# Side-chain replacements in a nanobody against 5-hydroxyisourate hydrolase

The target is 5-hydroxyisourate hydrolase from Fonsecaea: MTSPVTCHVLNTLSGTPAAGLKATLTLLLSNNNTSSQPAVSFAAVTNEDGRVKEWEKSAGRSVSDVLEGYSHGERIAWSIKFEVGPWYEEKGVESFWPEVEVKFYVKKGERHYHVPVLVGPWTYTTYRGS

The starting nanobody, numbered sequentially rather than by an antibody scheme, is: QVQLVESGGGLVQAGGSLRLSCAASGRNFSLRNMGWFRQAPGKERDIVAAIMWIGGYTYYADSVKGRFTISRDNAKNTVYLQMNSLKPEDTAVYYCNAILIDIERLRLIVSWGQGTQVTVSS

Here is the predicted structure of the unmutated complex.
Amino acid sequence: MTSPVTCHVLNTLSGTPAAGLKATLTLLLSNNNTSSQPAVSFAAVTNEDGRVKEWEKSAGRSVSDVLEGYSHGERIAWSIKFEVGPWYEEKGVESFWPEVEVKFYVKKGERHYHVPVLVGPWTYTTYRGS
Amino acid sequence: QVQLVESGGGLVQAGGSLRLSCAASGRNFSLRNMGWFRQAPGKERDIVAAIMWIGGYTYYADSVKGRFTISRDNAKNTVYLQMNSLKPEDTAVYYCNAILIDIERLRLIVSWGQGTQVTVSS
């Protein structure tokens, strides 16, 4: 099963997937004045292919569960933060970036969102994937 | 695809110098991150140095910092590794690689040379 939100990270220095990279998916803002829910974050670690396909539940809720709390068609701001600084430091590589955070909109009712990142110690590139 | 041909390896005494060259054929050399890796007998292939296509940034493994210098000449489609103050521990097969970022397909296109032997005697 695949989360509504996935990502894929490639290391442009080595030419390989960025495996074992910590990622945090965060709901940035709710415009719902009746929301009693706290800010929500989901943790994961990229797999051997540099991908996150599923996120750890947050307080018993999945990404899908949180999205069910919003109206169909509502745009919801999210981010994925990649801890690239510690990841590179572990490999003896100094990174210009302590982290890379990509913000994007997710609309309830759309099938899937994919966030690719091509990361290096001095540059990164991202765009909406398919 | 790019084809990569290394040259400049050989036998050298400790404390000596060698300059490795890697000639690339094919398109888009100036858009590729270039690197040198090495593999000693019984060991995995490890990154030695890299030079980015954008910004000219360089990376060096700790074991070679201050002794090795990577450079590129985009007009000649060539990357170099100047190796000074060589030690027996630098003995390995040295491989050139090239990494092209394919944003449309969201992948890295990696090409490798066949390698050149460097042997450092005491």

Every structure and effect described here is a computational prediction, and none has been tested by experiment.

## CDR3 and the target's Leu10 to Gly15 stretch

The first design applies Ile99Ala/Arg107Gly to the starting nanobody, our initial baseline. In CDR3, Ile99 rests against the target's Ser14 and Gly15, while Arg107 only grazes its Leu10. The predicted effect is strongly negative, and no reliable binding pose emerges. Alanine may leave a gap against the target's loop, or glycine may make CDR3 too flexible.

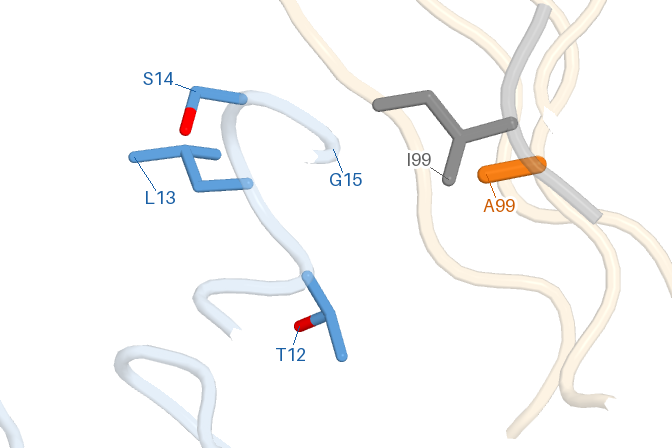
Ile99Ala beside target residues Thr12 to Gly15, with the old side chain in gray, the new one in orange and the target in blue. In every panel, a dashed line is a polar contact in that particular model; the text follows the consensus of the predictions, so the two can differ.

The next design, Tyr57Pro/Ile99Ala, pairs the same shortening with a replacement in CDR2, where Tyr57 lies against the target's Trp122. It underperforms badly in silico, again without a trustworthy pose. The shared Ile99Ala is a natural suspect, although proline could distort CDR2 by itself.

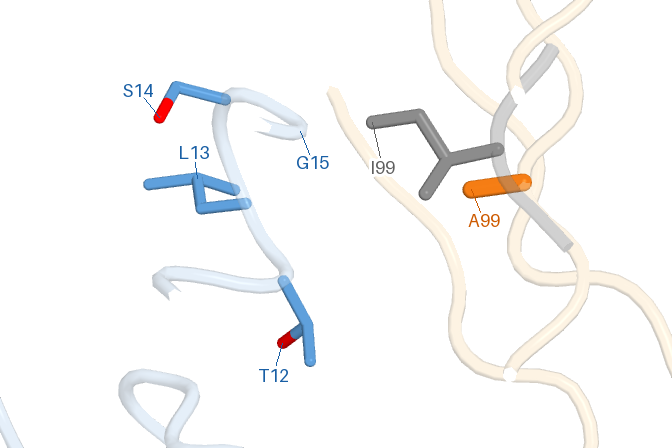
Ile99Ala near the target's Thr12, Leu13, Ser14 and Gly15.

Ile101Val/Leu108Ile makes two conservative CDR3 replacements. Ile101 touches the target's Thr12 and Leu118, and Leu108 covers its Leu10, Thr12 and Gly15. The calculation disfavors this design and cannot place it with confidence. Both side chains stay hydrophobic, so length or branching probably matters at one or both sites.

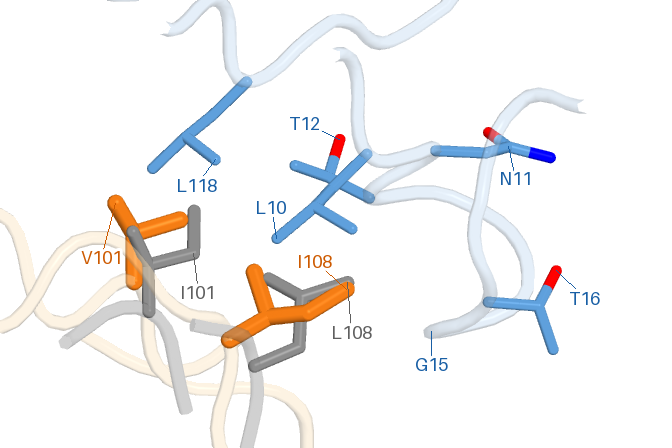
Leu108Ile and Ile101Val with the target's Leu10, Thr12, Gly15 and Leu118.

With Tyr57Ile/Ile101Leu, the binder exchanges the ring that meets the target's Trp122 and reshapes the side chain that meets its Thr12 and Leu118. The result is a far poorer predicted binder with an uncertain pose. Leucine matches isoleucine in size but branches farther from the backbone, which may spoil the fit at 101. The CDR2 replacement could also be responsible.

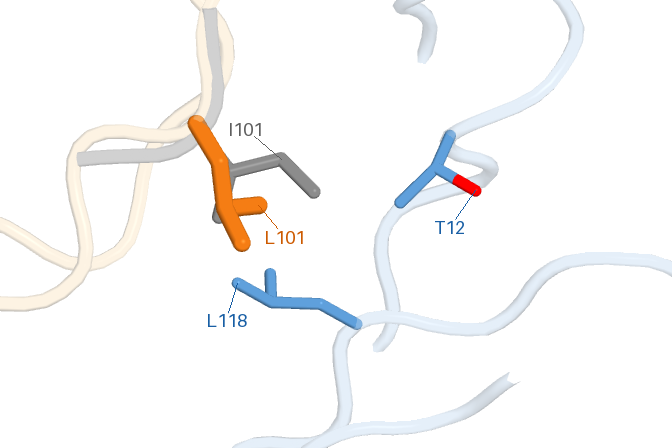
Ile101Leu with the target's Thr12 and Leu118.

## CDR2 beside the target's Trp122

Ile54Leu/Tyr57Met stays within CDR2, where Ile54 brushes the target's Thr123 and Tyr57 leans on its Trp122. The predicted effect is neutral, and the baseline stands. Leu54 finds no lasting partner, Met57 still reaches Trp122, and the binder's Ile103 loses touch with the target's Thr125. An aromatic ring at 57 appears dispensable.

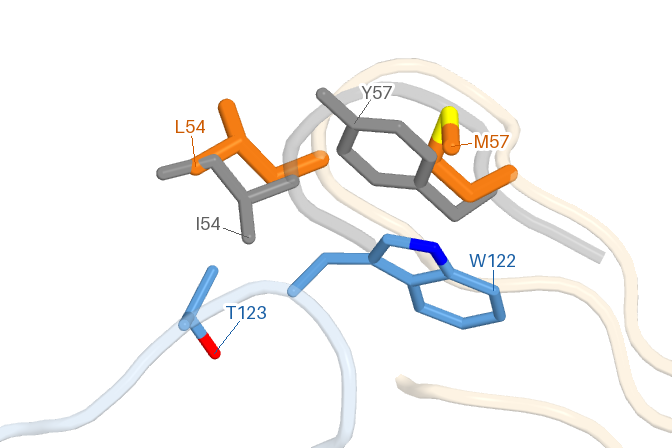
Tyr57Met and Ile54Leu beside the target's Trp122 and Thr123.

In Ile54Asp/Ile99Pro, a charge replaces the light contact with the target's Thr123, and proline replaces the isoleucine against its Ser14 and Gly15. The pair is predicted to diminish binding sharply, and no dependable pose remains. Since Ile54 contributes little contact, the likelier cause is proline, which shortens the side chain at 99 and removes a backbone NH.

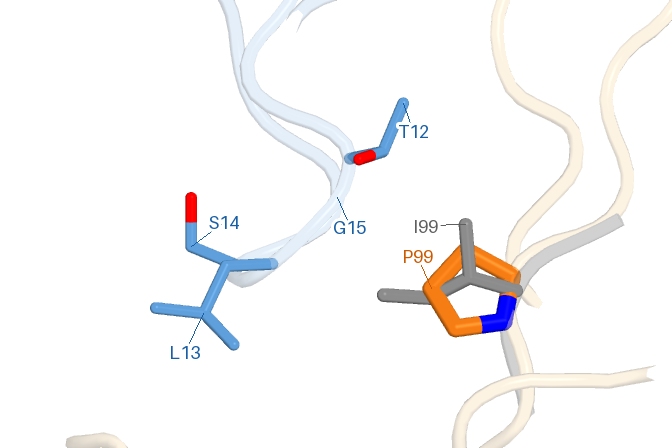
Ile99Pro next to target residues Thr12 to Gly15.

## CDR3 and the strands around the target's Leu118

Leu106Phe/Arg107Asn alters adjacent CDR3 residues. Leu106 sits on the target's Pro116, Leu118 and Tyr127, and Arg107 skims its Leu10. This design outperforms the baseline by a wide margin in silico and takes its place, with both replacements carried forward.

Phe106 keeps the leucine's partners and adds the target's His8, Leu10 and Val117. Asn107 remains marginal, and the binder's Ile103 gives up the target's Thr125. The broad, nonpolar ring plausibly covers these strands more fully than leucine can, though the removal of arginine may contribute too.

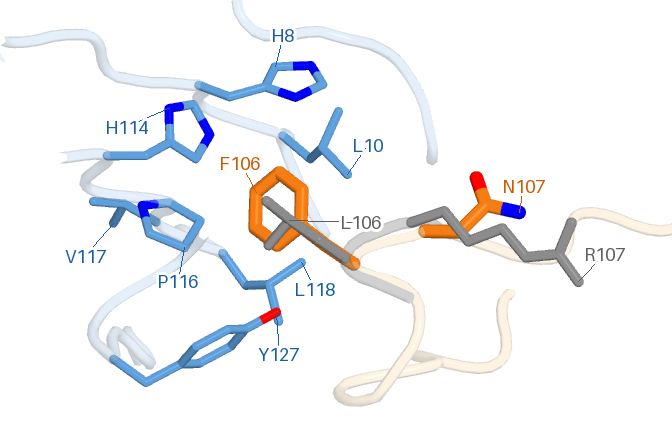
Leu106Phe and Arg107Asn with the target's His8, Leu10, Pro116, Val117, Leu118 and Tyr127.

Tyr57Phe/Ile99Tyr removes the hydroxyl from the ring beside the target's Trp122 and enlarges the residue against its Ser14 and Gly15. The calculation strongly disfavors the combination and yields no convincing pose. Position 57 has already accepted a more drastic replacement, so crowding by Tyr99 is the more plausible explanation.

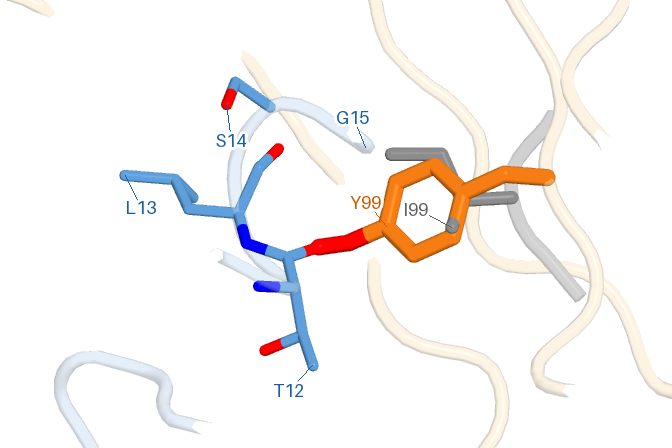
Ile99Tyr beside the target's Leu13, Ser14 and Gly15.

Ile99Leu/Phe106Ser combines a subtle replacement at the target's Ser14 and Gly15 with removal of the ring that spans its strands from His8 to Leu118. Predicted binding falls steeply, and the pose becomes unreliable. Serine cannot cover the same nonpolar surface, and leucine may fit poorly at 99. This design cannot separate the two effects.

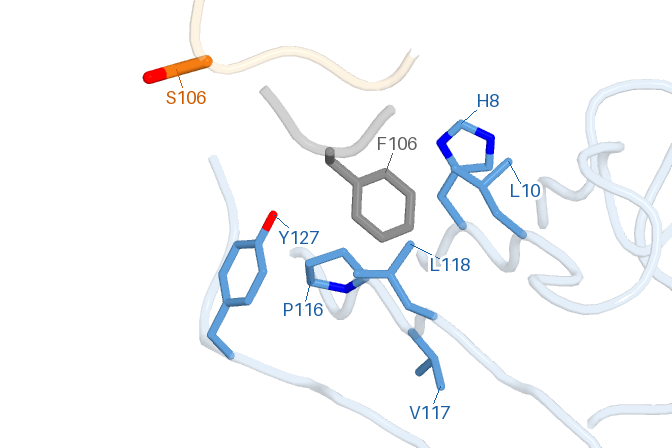
Phe106Ser, superimposed on the baseline's pose, with the target's His8, Leu10, Pro116 to Leu118 and Tyr127.

Next comes Trp53Ala/Ile103Phe. Trp53 in CDR2 has no stable contact with the target, while Ile103 lies against the target's Tyr127 and hydrogen-bonds to it through the backbone. The design is a better predicted binder and becomes the baseline, keeping both replacements.

Phe103 preserves the interactions with Tyr127 and also reaches the target's Leu118, although the binder's Phe106 no longer touches Tyr127. Ala53 stays out of contact. A ring bridging Leu118 and Tyr127 could explain the gain, but an indirect effect of removing the tryptophan is possible.

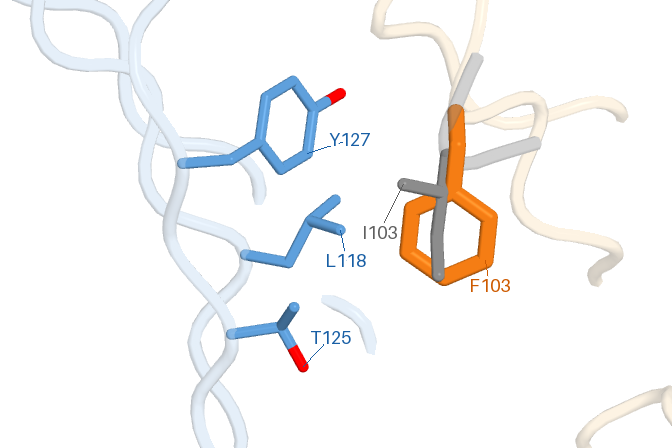
Ile103Phe with the target's Leu118, Thr125 and Tyr127.

Phe103Ile/Phe106Ser removes both new rings, one on the target's Leu118 and Tyr127, the other on its His8, Leu10 and Pro116 to Leu118. The design underperforms the baseline in silico. Ile103 meets the target's Thr125 and Tyr127, keeping its backbone bond. Ser106 touches Pro116 and hydrogen-bonds to Tyr127 and, through its own backbone, to His8.

These polar contacts apparently cannot make up for the lost nonpolar cover. A pose does survive with Ser106 here, which casts some suspicion on Ile99Leu in the earlier serine design, though the backgrounds differ.

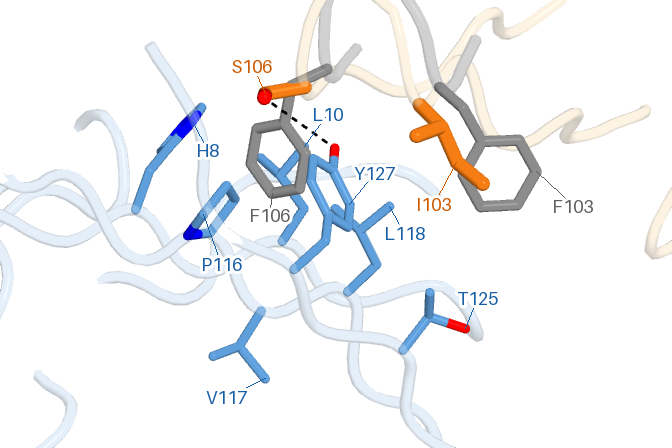
Phe106Ser and Phe103Ile among the target's His8, Leu10, Pro116, Leu118, Thr125 and Tyr127.

Asn33Thr/Phe106Asn brings in CDR1, where Asn33 hydrogen-bonds to the backbone of the target's Thr12, and again replaces the ring over its His8, Leu10 and Pro116 to Leu118. The predicted effect is negative and large. Thr33 only just reaches Thr12, without the bond. Asn106 lies against the target's Pro116 and Tyr127, bonding to Tyr127 and through its backbone to His8, but leaves Leu10, Val117 and Leu118. The lost CDR1 bond and the lost hydrophobic contact may both count.

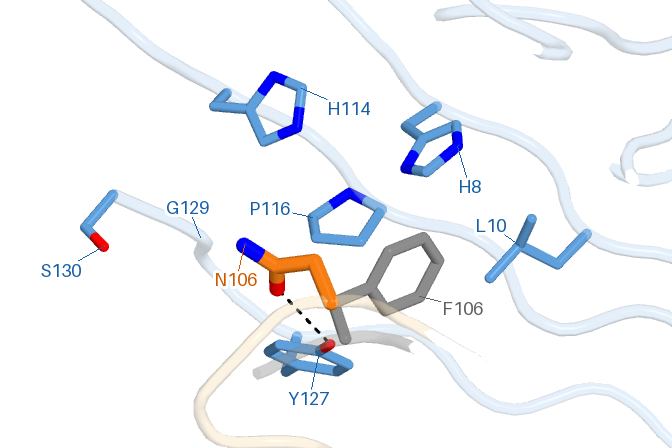
Phe106Asn with the target's His8, Leu10, Pro116 and Tyr127.

## Around the target's Leu13 and Gly15

Tyr59Met/Ile99Tyr replaces the CDR2 tyrosine that contacts the target's Leu13 and Val93, along with the isoleucine at its Ser14 and Gly15. This is a much poorer predicted binder, with no credible pose. Because Tyr99 has already accompanied one such loss, the design says little about whether methionine could serve at 59.

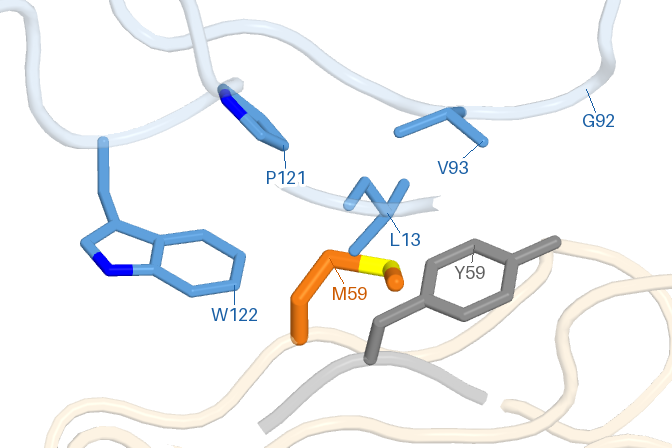
Tyr59Met near the target's Leu13, Gly92, Val93 and Trp122.

Ile54Tyr/Leu108Tyr introduces two large rings. Ile54 has no persistent partner in this baseline, whereas Leu108 nestles against the target's Leu10, Thr12 and Gly15. The design is heavily disfavored by the calculation, which leaves its pose unresolved. Tyrosine may be too bulky for the space at 108, although an effect at 54 cannot be excluded.

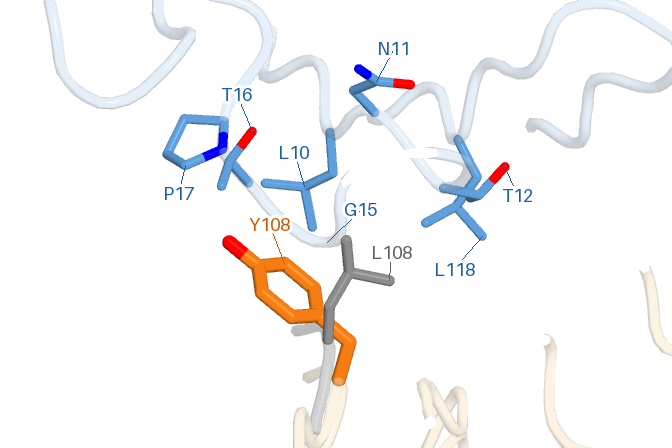
Leu108Tyr, superimposed on the baseline's pose, with the target's Leu10, Thr12, Gly15 and Thr16.

## CDR3 beside the target's Tyr127

Phe103Leu/Phe106Tyr trims the residue on the target's Leu118 and Tyr127 and adds a hydroxyl to the ring on its His8, Leu10 and Pro116 to Leu118. The replacements are predicted to diminish binding greatly. Leu103 holds on to Tyr127 but misses Leu118. Tyr106 shifts toward the target's C-terminus, touching Pro116, Tyr127 and Gly129 and hydrogen-bonding to Tyr127 and Ser130. The hydroxyl may be unwelcome in the nonpolar site that phenylalanine occupies, and neither residue now covers Leu118.

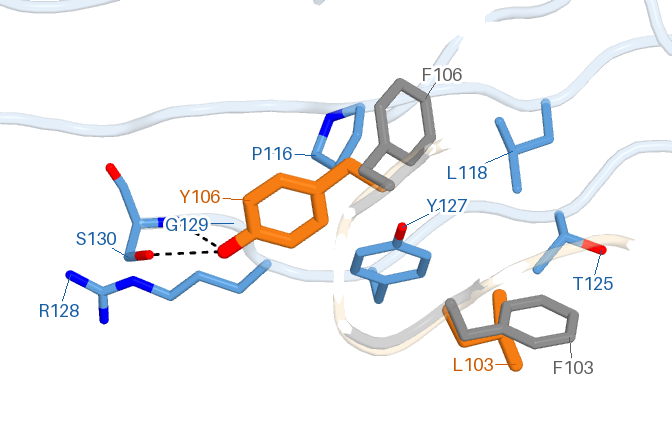
Phe106Tyr and Phe103Leu with the target's Pro116, Leu118, Tyr127, Gly129 and Ser130.

Tyr57Asn/Phe103Tyr puts a small polar residue where tyrosine meets the target's Trp122, and adds a hydroxyl to the ring on its Leu118 and Tyr127. The design performs on a par with the baseline in silico and is not carried forward. Asn57 still touches Trp122. Tyr103 keeps Leu118 and the backbone bond to Tyr127, though it no longer rests against that residue. Position 103 seems to have room for a hydroxyl.

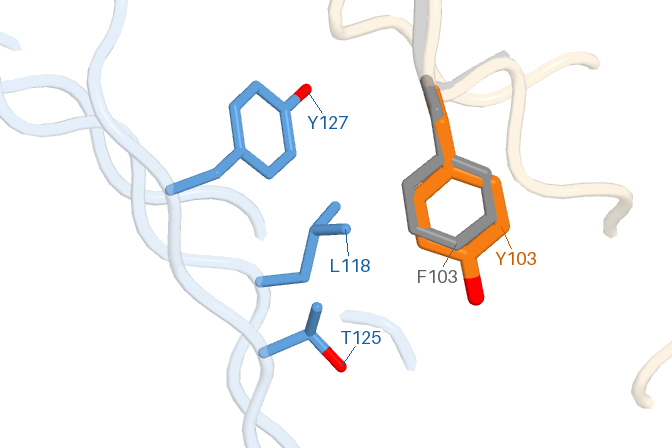
Phe103Tyr beside the target's Leu118, Thr125 and Tyr127.

Tyr57Leu/Phe106Met substitutes nonaromatic, hydrophobic side chains for the rings on the target's Trp122 and on its His8, Leu10 and Pro116 to Leu118. The design underperforms severely in silico. Leu57 maintains contact with Trp122, but Met106 moves to the target's Leu118 and Thr125 to Tyr127. The binder's Ile101 and Phe103 both lose Leu118, and Phe103 also loses its backbone bond to Tyr127. This rearrangement suggests that Phe106 helps seat the surrounding loop.

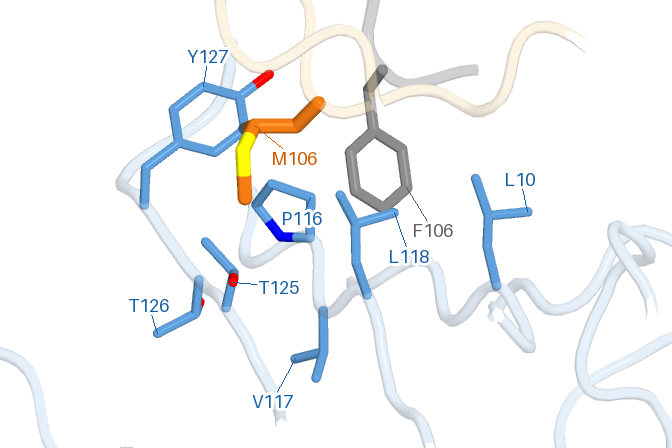
Phe106Met with the target's Leu10, Pro116, Leu118 and Thr125 to Tyr127.

## The resulting interface

The best design carries Trp53Ala/Ile103Phe/Leu106Phe/Arg107Asn. It is a far better predicted binder than the starting nanobody, and its interface is modelled with confidence.

Its sequence is: QVQLVESGGGLVQAGGSLRLSCAASGRNFSLRNMGWFRQAPGKERDIVAAIMAIGGYTYYADSVKGRFTISRDNAKNTVYLQMNSLKPEDTAVYYCNAILIDFERFNLIVSWGQGTQVTVSS

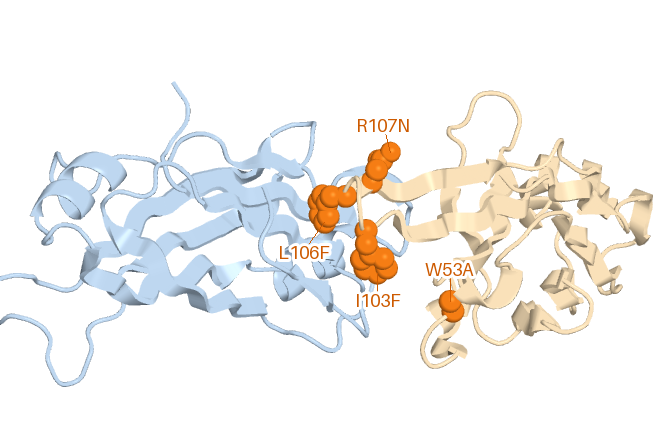
The whole final complex, with the target in pale blue, the binder in pale orange and the side chains that differ from the start as orange spheres.

The predictions favor a largely hydrophobic CDR3 spread across the target's strands. Phenylalanine suits binder position 106, covering the target's His8, Leu10 and Pro116 to Leu118. Designs with serine, asparagine, tyrosine or methionine there all fare worse, even when they gain hydrogen bonds. At 103 the calculation favors an aromatic ring, phenylalanine or tyrosine, that reaches the target's Leu118 while the backbone bonds to its Tyr127.

Along the target's Leu10 to Gly15 stretch, the predictions favor keeping the binder's Ile99, Ile101 and Leu108, since every design that alters one loses its reliable pose. They also support retaining Asn33 for its bond to the target's Thr12 and, more tentatively, Tyr59 against its Leu13 and Val93. The binder's Ile47 and Val110 on the same stretch, and Met52 on the target's Trp122, are untested. Position 57 is more forgiving, accepting methionine or asparagine beside Trp122, and positions 53, 54 and 107 make little or no contact.

Because all replacements come in pairs, these individual preferences remain inferences. Taken together, the predictions argue against resizing or rebranching the aliphatic side chains around the target's Thr12 to Gly15, and against trading nonpolar cover of its Leu10 and Leu118 for polar contacts.